Scientist: The target is the endoribonuclease YbeY from Candidatus Uhrbacteria, perhaps just one domain of it. YbeY is a bacterial enzyme that takes part in RNA processing. The target sequence is MLKADWSNSPLSEKSQMEILREVSLILKIKKDLLVSLAFVSPAIIKKLNGNYRGKDKVTDVLSFPFINVDNLVGEVLVCLEQAKKQAEEFQHSLEEEITILLVHGLIHLFGFDHLKKLEAEKMFALQKKVLKKLDIDWEIPEAG
The binder is a nanobody of 112 residues, and it starts as EVQLVESGGGLVQAGGSLRLSCVASGIDIEDNFLAWYRQPPGNERDWVATIDDDDTDYADSVKGRFTVSRDNAKNTLYLQMNSLEPEDTATYYCWDISYAIWGQGTLVTVSS
Where does it sit?

Colleague: On a patch that mixes grease and positive charge. The target offers L27, L33, F110, F112 and L126 alongside the lysines K28, K30, K31 and K122. The binder's CDR3 runs along K28 to L33 and F110, CDR1 reaches L27 and F112, and CDR2 brings acids to K28 and K122. Keep in mind that the structures and the rankings are both computed; no experiment backs them.

Scientist: The first round pairs D57->G in CDR2 with Y99->F in CDR3. D57 forms a salt bridge with the target's K122, and Y99 packs against K30 and K31. I'm tempted to drop this variant. Would that mean missing a better binder?

Colleague: No, it's predicted to bind about the same, so the starting design remains the running best. G57 has no steady contact, while F99 keeps both lysines. The ring probably does most of Y99's work, and losing the D57 salt bridge seems tolerable here.

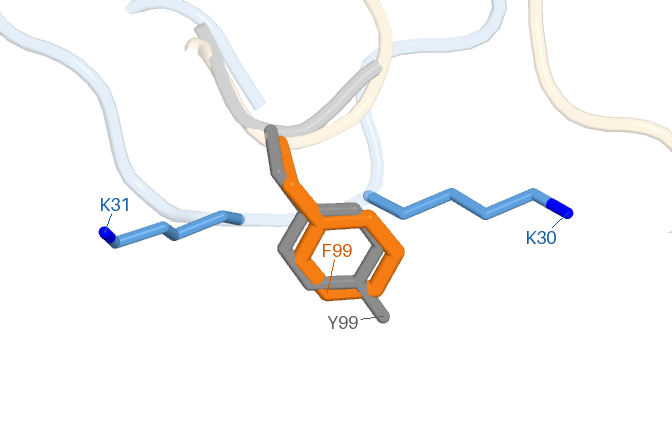
Close-up of Y99->F, with the old side chain in gray, the new one in orange and the target's K30 and K31 in blue. The close-ups each come from a single predicted structure, whose polar contacts are dashed; the text follows the consensus of the predictions, so the two can differ.

Scientist: Next, D57->E comes with A100->M. A100, in CDR3, packs on the target's L33. Is this variant going to bind worse?

Colleague: Yes, much worse by prediction, and it isn't kept. E57 still touches K122 but loses the salt bridge. M100 adds F110 to L33, yet neighboring W95 loses its hydrogen bond to F110's backbone, and W102 lets go of I67 and N68. The larger side chain may be crowding CDR3, though the two edits can't be separated.

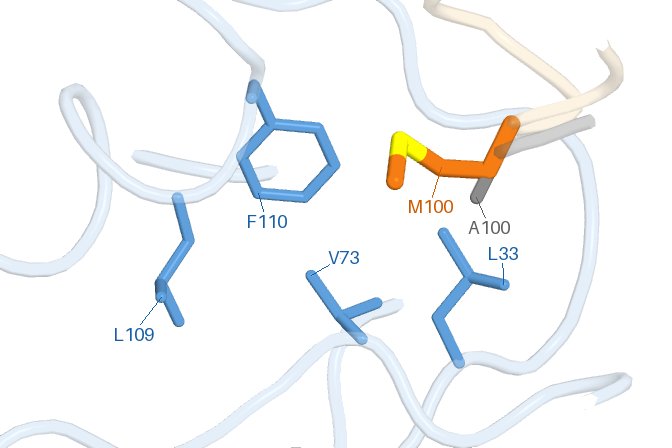
Close-up of A100->M, with the target's L33, V73, L109 and F110.

Scientist: The next round has F33->V in CDR1, again with D57->E. F33 packs on L27, F112 and L126. Relative to the running best, should this raise or lower binding?

Colleague: Lower it, most likely, so the running best stays. V33 touches K28 instead of the greasy trio, and E57 makes only marginal contact with L118 and K122. Valine is probably too small to replace the ring, but E57 may share the blame.

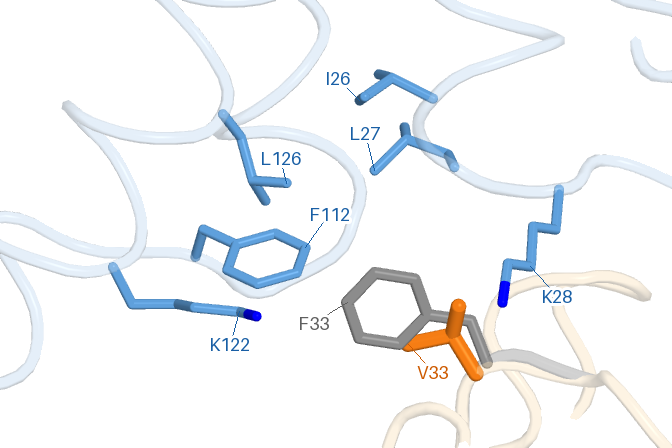
Close-up of F33->V, with the target's I26, L27, K28, F112, K122 and L126.

Scientist: What happens to binding if we go with E30->K in CDR1 and I101->F in CDR3? E30 uses its backbone to hydrogen-bond the target's K30, and I101 only grazes N68.

Colleague: It's predicted to improve, and both edits carry forward. The binder's K30 keeps the same backbone bond, and F101 now packs properly on N68. The larger ring plausibly helps, but the contacts don't show what the lysine adds.

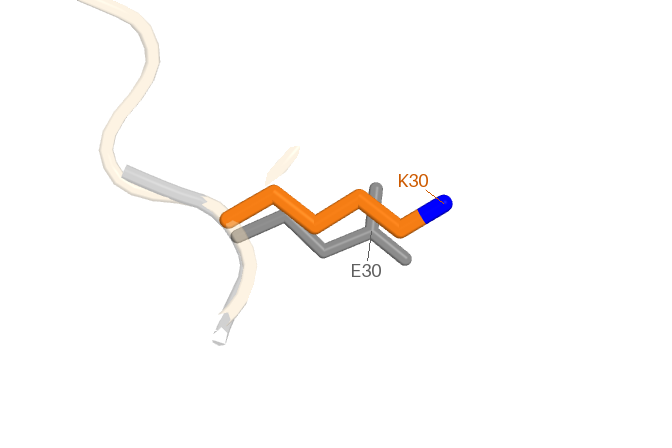
Close-up of E30->K, where no target residue is close enough to be drawn.

Scientist: Now A100->Y alone, replacing the alanine that packs on L33. Would it bind better or worse than the running best?

Colleague: Worse, according to the prediction, so A100 stays. Y100 actually gains contacts: it packs on L33, V73 and F110 and hydrogen-bonds to the backbone of V73 and L109. The contacts don't explain the decline; a bulky ring may simply cost too much in that spot.

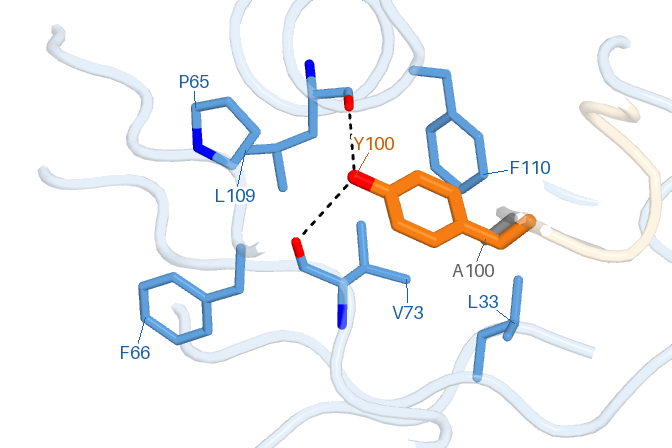
Close-up of A100->Y, with the target's L33, P65, F66, V73, L109 and F110.

Scientist: D52->N is a single edit in CDR2. D52 packs on the target's K28 and forms a salt bridge with it. Should I drop this one?

Colleague: No, keep it; it's predicted to bind better and becomes the running best. N52 still packs on K28, with a hydrogen bond in place of the salt bridge. The contacts alone don't say why that's an improvement, though D53 still supplies a negative charge to K28.

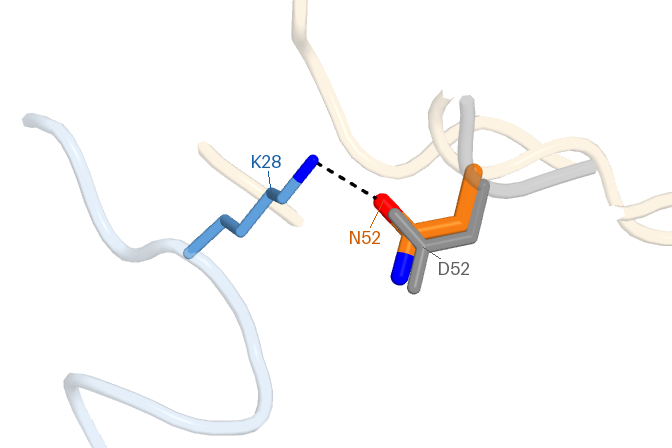
Close-up of D52->N, with the target's K28.

Scientist: Then D53->F in CDR2 with Y99->R in CDR3. D53 has that salt bridge with K28, and Y99 packs on K30 and K31. Is the variant going to bind worse?

Colleague: Yes, far worse is the prediction, and neither edit is kept. The model finds no pose it can trust, so there are no new contacts to read. Charge is a likely reason: the pair removes an acid and adds a positive arginine facing lysines.

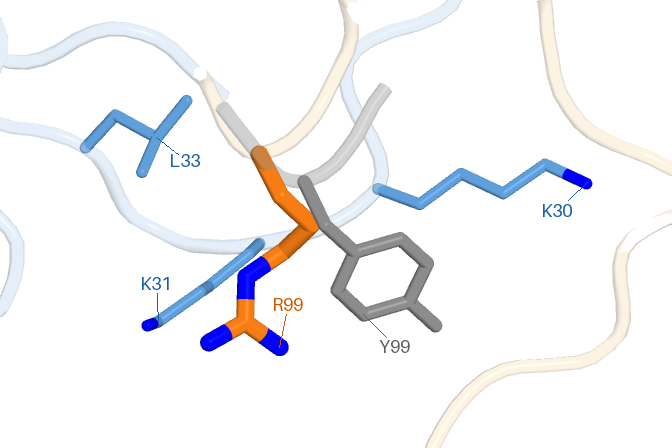
Close-up of Y99->R laid onto the earlier design's pose, with the target's K30, K31 and L33.

Scientist: The next round joins F33->L and S98->A. F33 packs on L27 and F112. S98, in CDR3, hydrogen-bonds to K28's backbone, pairs backbone to backbone with K30, and packs on K30. Would you expect binding to rise or fall?

Colleague: Fall, most likely, so the running best is unchanged. L33 keeps L27 but loses F112. A98 keeps its K30 contacts but not the bond to K28, and N52 stops packing on K28. Losing an aromatic ring and a hydroxyl both plausibly hurt, and the round can't say which matters more.

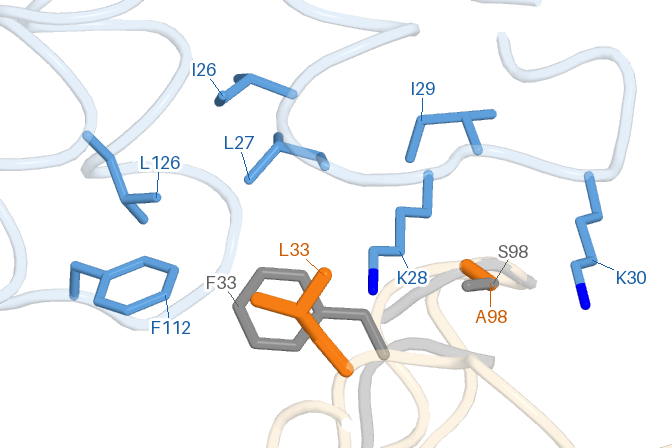
Close-up of S98->A and F33->L, with the target's I26, L27, K28, I29, K30, F112 and L126.

Scientist: What happens if F33->Y goes in with T50->H? F33 still packs on L27 and F112, while T50, in CDR2, has no steady contact.

Colleague: Binding is predicted to get better, and both edits are carried forward. Y33 keeps L27 and F112 and adds a hydrogen bond to K122, while H50 packs on F112. An aromatic ring with a polar group seems to suit a greasy patch beside a lysine, but the gain belongs to the pair.

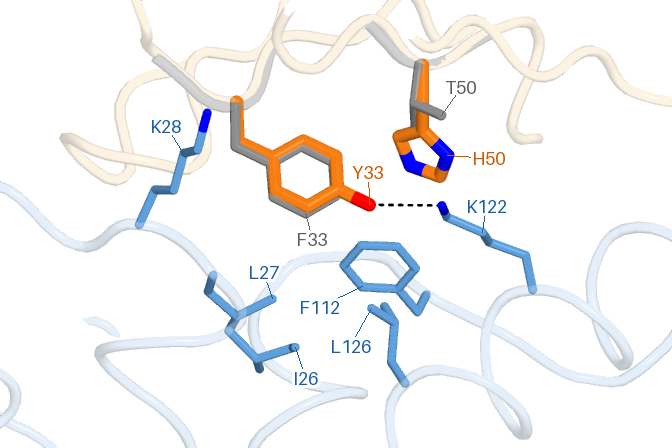
Close-up of F33->Y and T50->H, with the target's I26, L27, K28, F112, K122 and L126.

Scientist: Y33->E puts an acid at that position, near K122. Y33 packs on L27 and F112 and hydrogen-bonds to K122. Better or worse than the running best?

Colleague: Much worse, by prediction, so Y33 stays. E33 touches only L27. H50 picks up K122, but N52 loses its packing on K28 and D60 its packing on L118. A charged side chain without a ring is probably a poor match for L27 and F112, even with a lysine nearby.

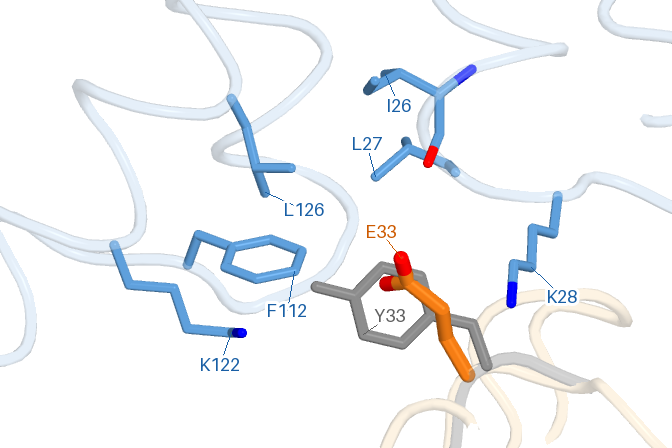
Close-up of Y33->E, with the target's I26, L27, K28, F112, K122 and L126.

Scientist: S98->Y, on its own, replaces the serine bonded to K28's backbone and paired with K30. Would dropping it mean missing a better binder?

Colleague: No, drop it; the predicted decline is large. No reliable pose emerges, so its contacts can't be read. Tyrosine is much bigger than serine, and this tight stretch of CDR3 likely has no room for it.

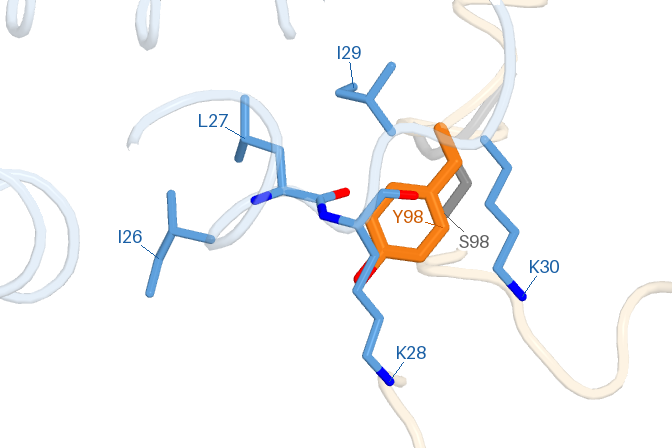
Close-up of S98->Y laid onto the earlier design's pose, with the target's I26, L27, K28, I29 and K30.

Scientist: Next, K30->V in CDR1 and D57->Y in CDR2. The binder's K30 bonds to the target's K30 through its backbone, and D57 has its salt bridge with K122. Does this bind worse?

Colleague: Yes, it's expected to be worse, and the running best holds. V30 keeps the backbone bond. Y57 still packs on K122 but has no charge to offer it, which may be part of the cost. A new D46 salt bridge with K116 doesn't make up for it.

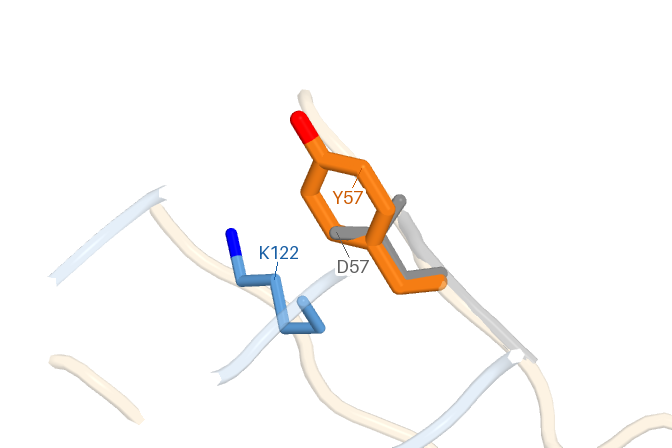
Close-up of D57->Y, with the target's K122.

Scientist: Y33->F now comes with S98->N. Y33 has L27, F112 and the K122 bond; S98 has its bonds to K28 and K30. Raise or lower?

Colleague: Lower, and by a lot, in the prediction; neither edit is kept. F33 packs only on F112. N98 keeps the old bonds and adds one to L27's backbone, but D31 and N52 both lose K28. Losing the tyrosine's hydroxyl probably hurts, and the larger asparagine may disturb the loop.

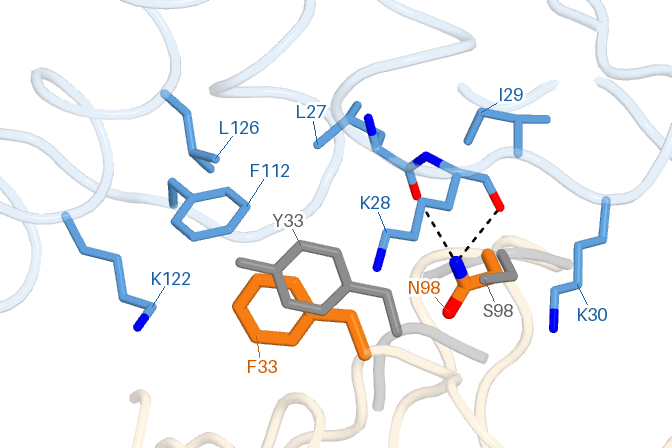
Close-up of S98->N and Y33->F, with the target's L27, K28, I29, K30, F112, K122 and L126.

Scientist: What happens with D53->V and A100->M together? D53 forms a salt bridge with K28, and A100 packs on L33.

Colleague: Binding is predicted to get far weaker, so both originals stay. V53 has no steady contact. M100 reaches L33, V73 and F110, but D31 and N52 lose their hydrogen bonds to K28. Valine can't answer the lysine's charge, which likely matters, though M100 may also contribute.

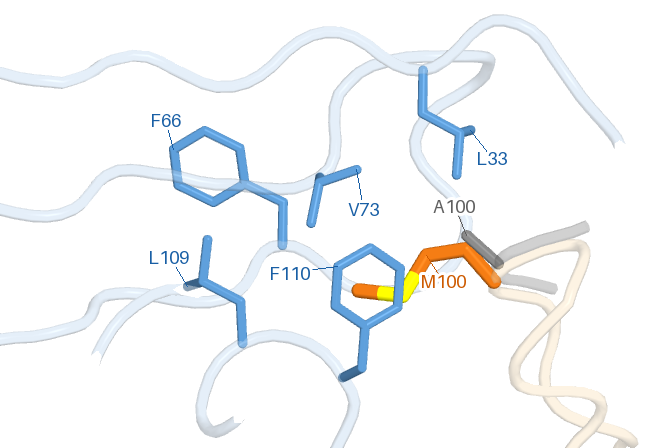
Close-up of A100->M, with the target's L33, F66, V73, L109 and F110.

Scientist: Y99->D is a single edit that swaps the ring on K30 and K31 for an acid. Better or worse than the running best?

Colleague: Neither; it's predicted to be about the same, and Y99 stays. D99 packs on K31 only. N32 loses K30 and N52 stops packing on K28, while S98 and A100 gain contacts. An acid suits the lysines, which may offset the lost ring.

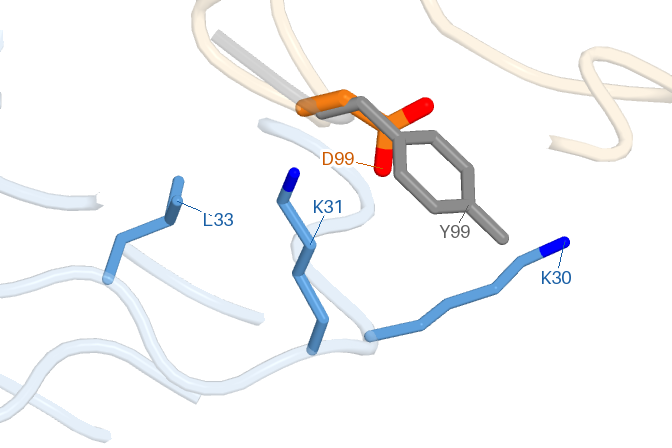
Close-up of Y99->D, with the target's K30, K31 and L33.

Scientist: And Y33->V with F101->S? Y33 has L27, F112 and K122, and F101 packs on N68. Is this one to drop?

Colleague: Yes, drop it; the prediction is far worse. V33 touches only K28, and S101 has no steady contact. D31, W95 and I97 each lose a contact too. Two aromatic rings give way to small side chains, a likely reason, though the edits can't be told apart.

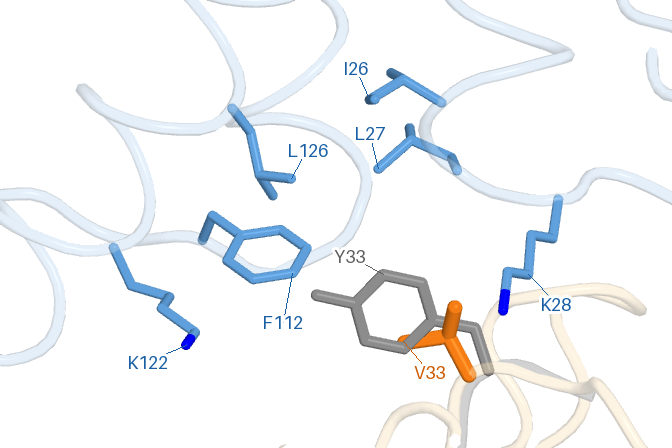
Close-up of Y33->V, with the target's I26, L27, K28, F112, K122 and L126.

Scientist: So which design comes out on top?

Colleague: The one carrying E30->K, F33->Y, T50->H, D52->N and I101->F. It's predicted to bind far better than the start, with a confident interface. Its sequence is EVQLVESGGGLVQAGGSLRLSCVASGIDIKDNYLAWYRQPPGNERDWVAHINDDDTDYADSVKGRFTVSRDNAKNTLYLQMNSLEPEDTATYYCWDISYAFWGQGTLVTVSS

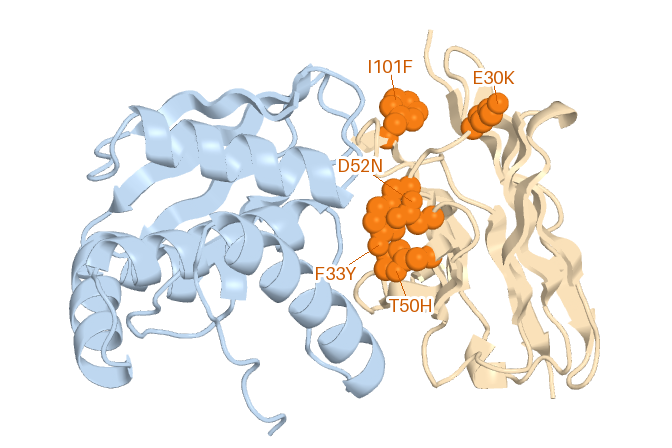
The whole final complex, with the target in pale blue, the binder in pale orange and the side chains that differ from the start as orange spheres.

Scientist: What does this target want from a binder?

Colleague: The predictions favor an aromatic residue at 33, ideally tyrosine, which covers L27 and F112 and bonds to K122. Valine, leucine and glutamate all fare worse there, and glutamate does so on its own. At 98 they favor a small serine: tyrosine alone fails badly, and alanine and asparagine lose in pairs. At 100, keep alanine; tyrosine alone is worse, and methionine sits in two poor pairs.

Facing K28, asparagine at 52 is a clear preference, and an acid at 53 looks wise, though D53 was only ever changed alongside something else. Position 99 is more forgiving: phenylalanine and aspartate hold level, while arginine appears in a failed pair, so avoid adding positive charge there. Position 57 is unsettled, since glycine is tolerated but glutamate and tyrosine appear only in losing pairs. Phenylalanine at 101, histidine at 50 and lysine at 30 arrive in winning pairs, so their separate worth remains open.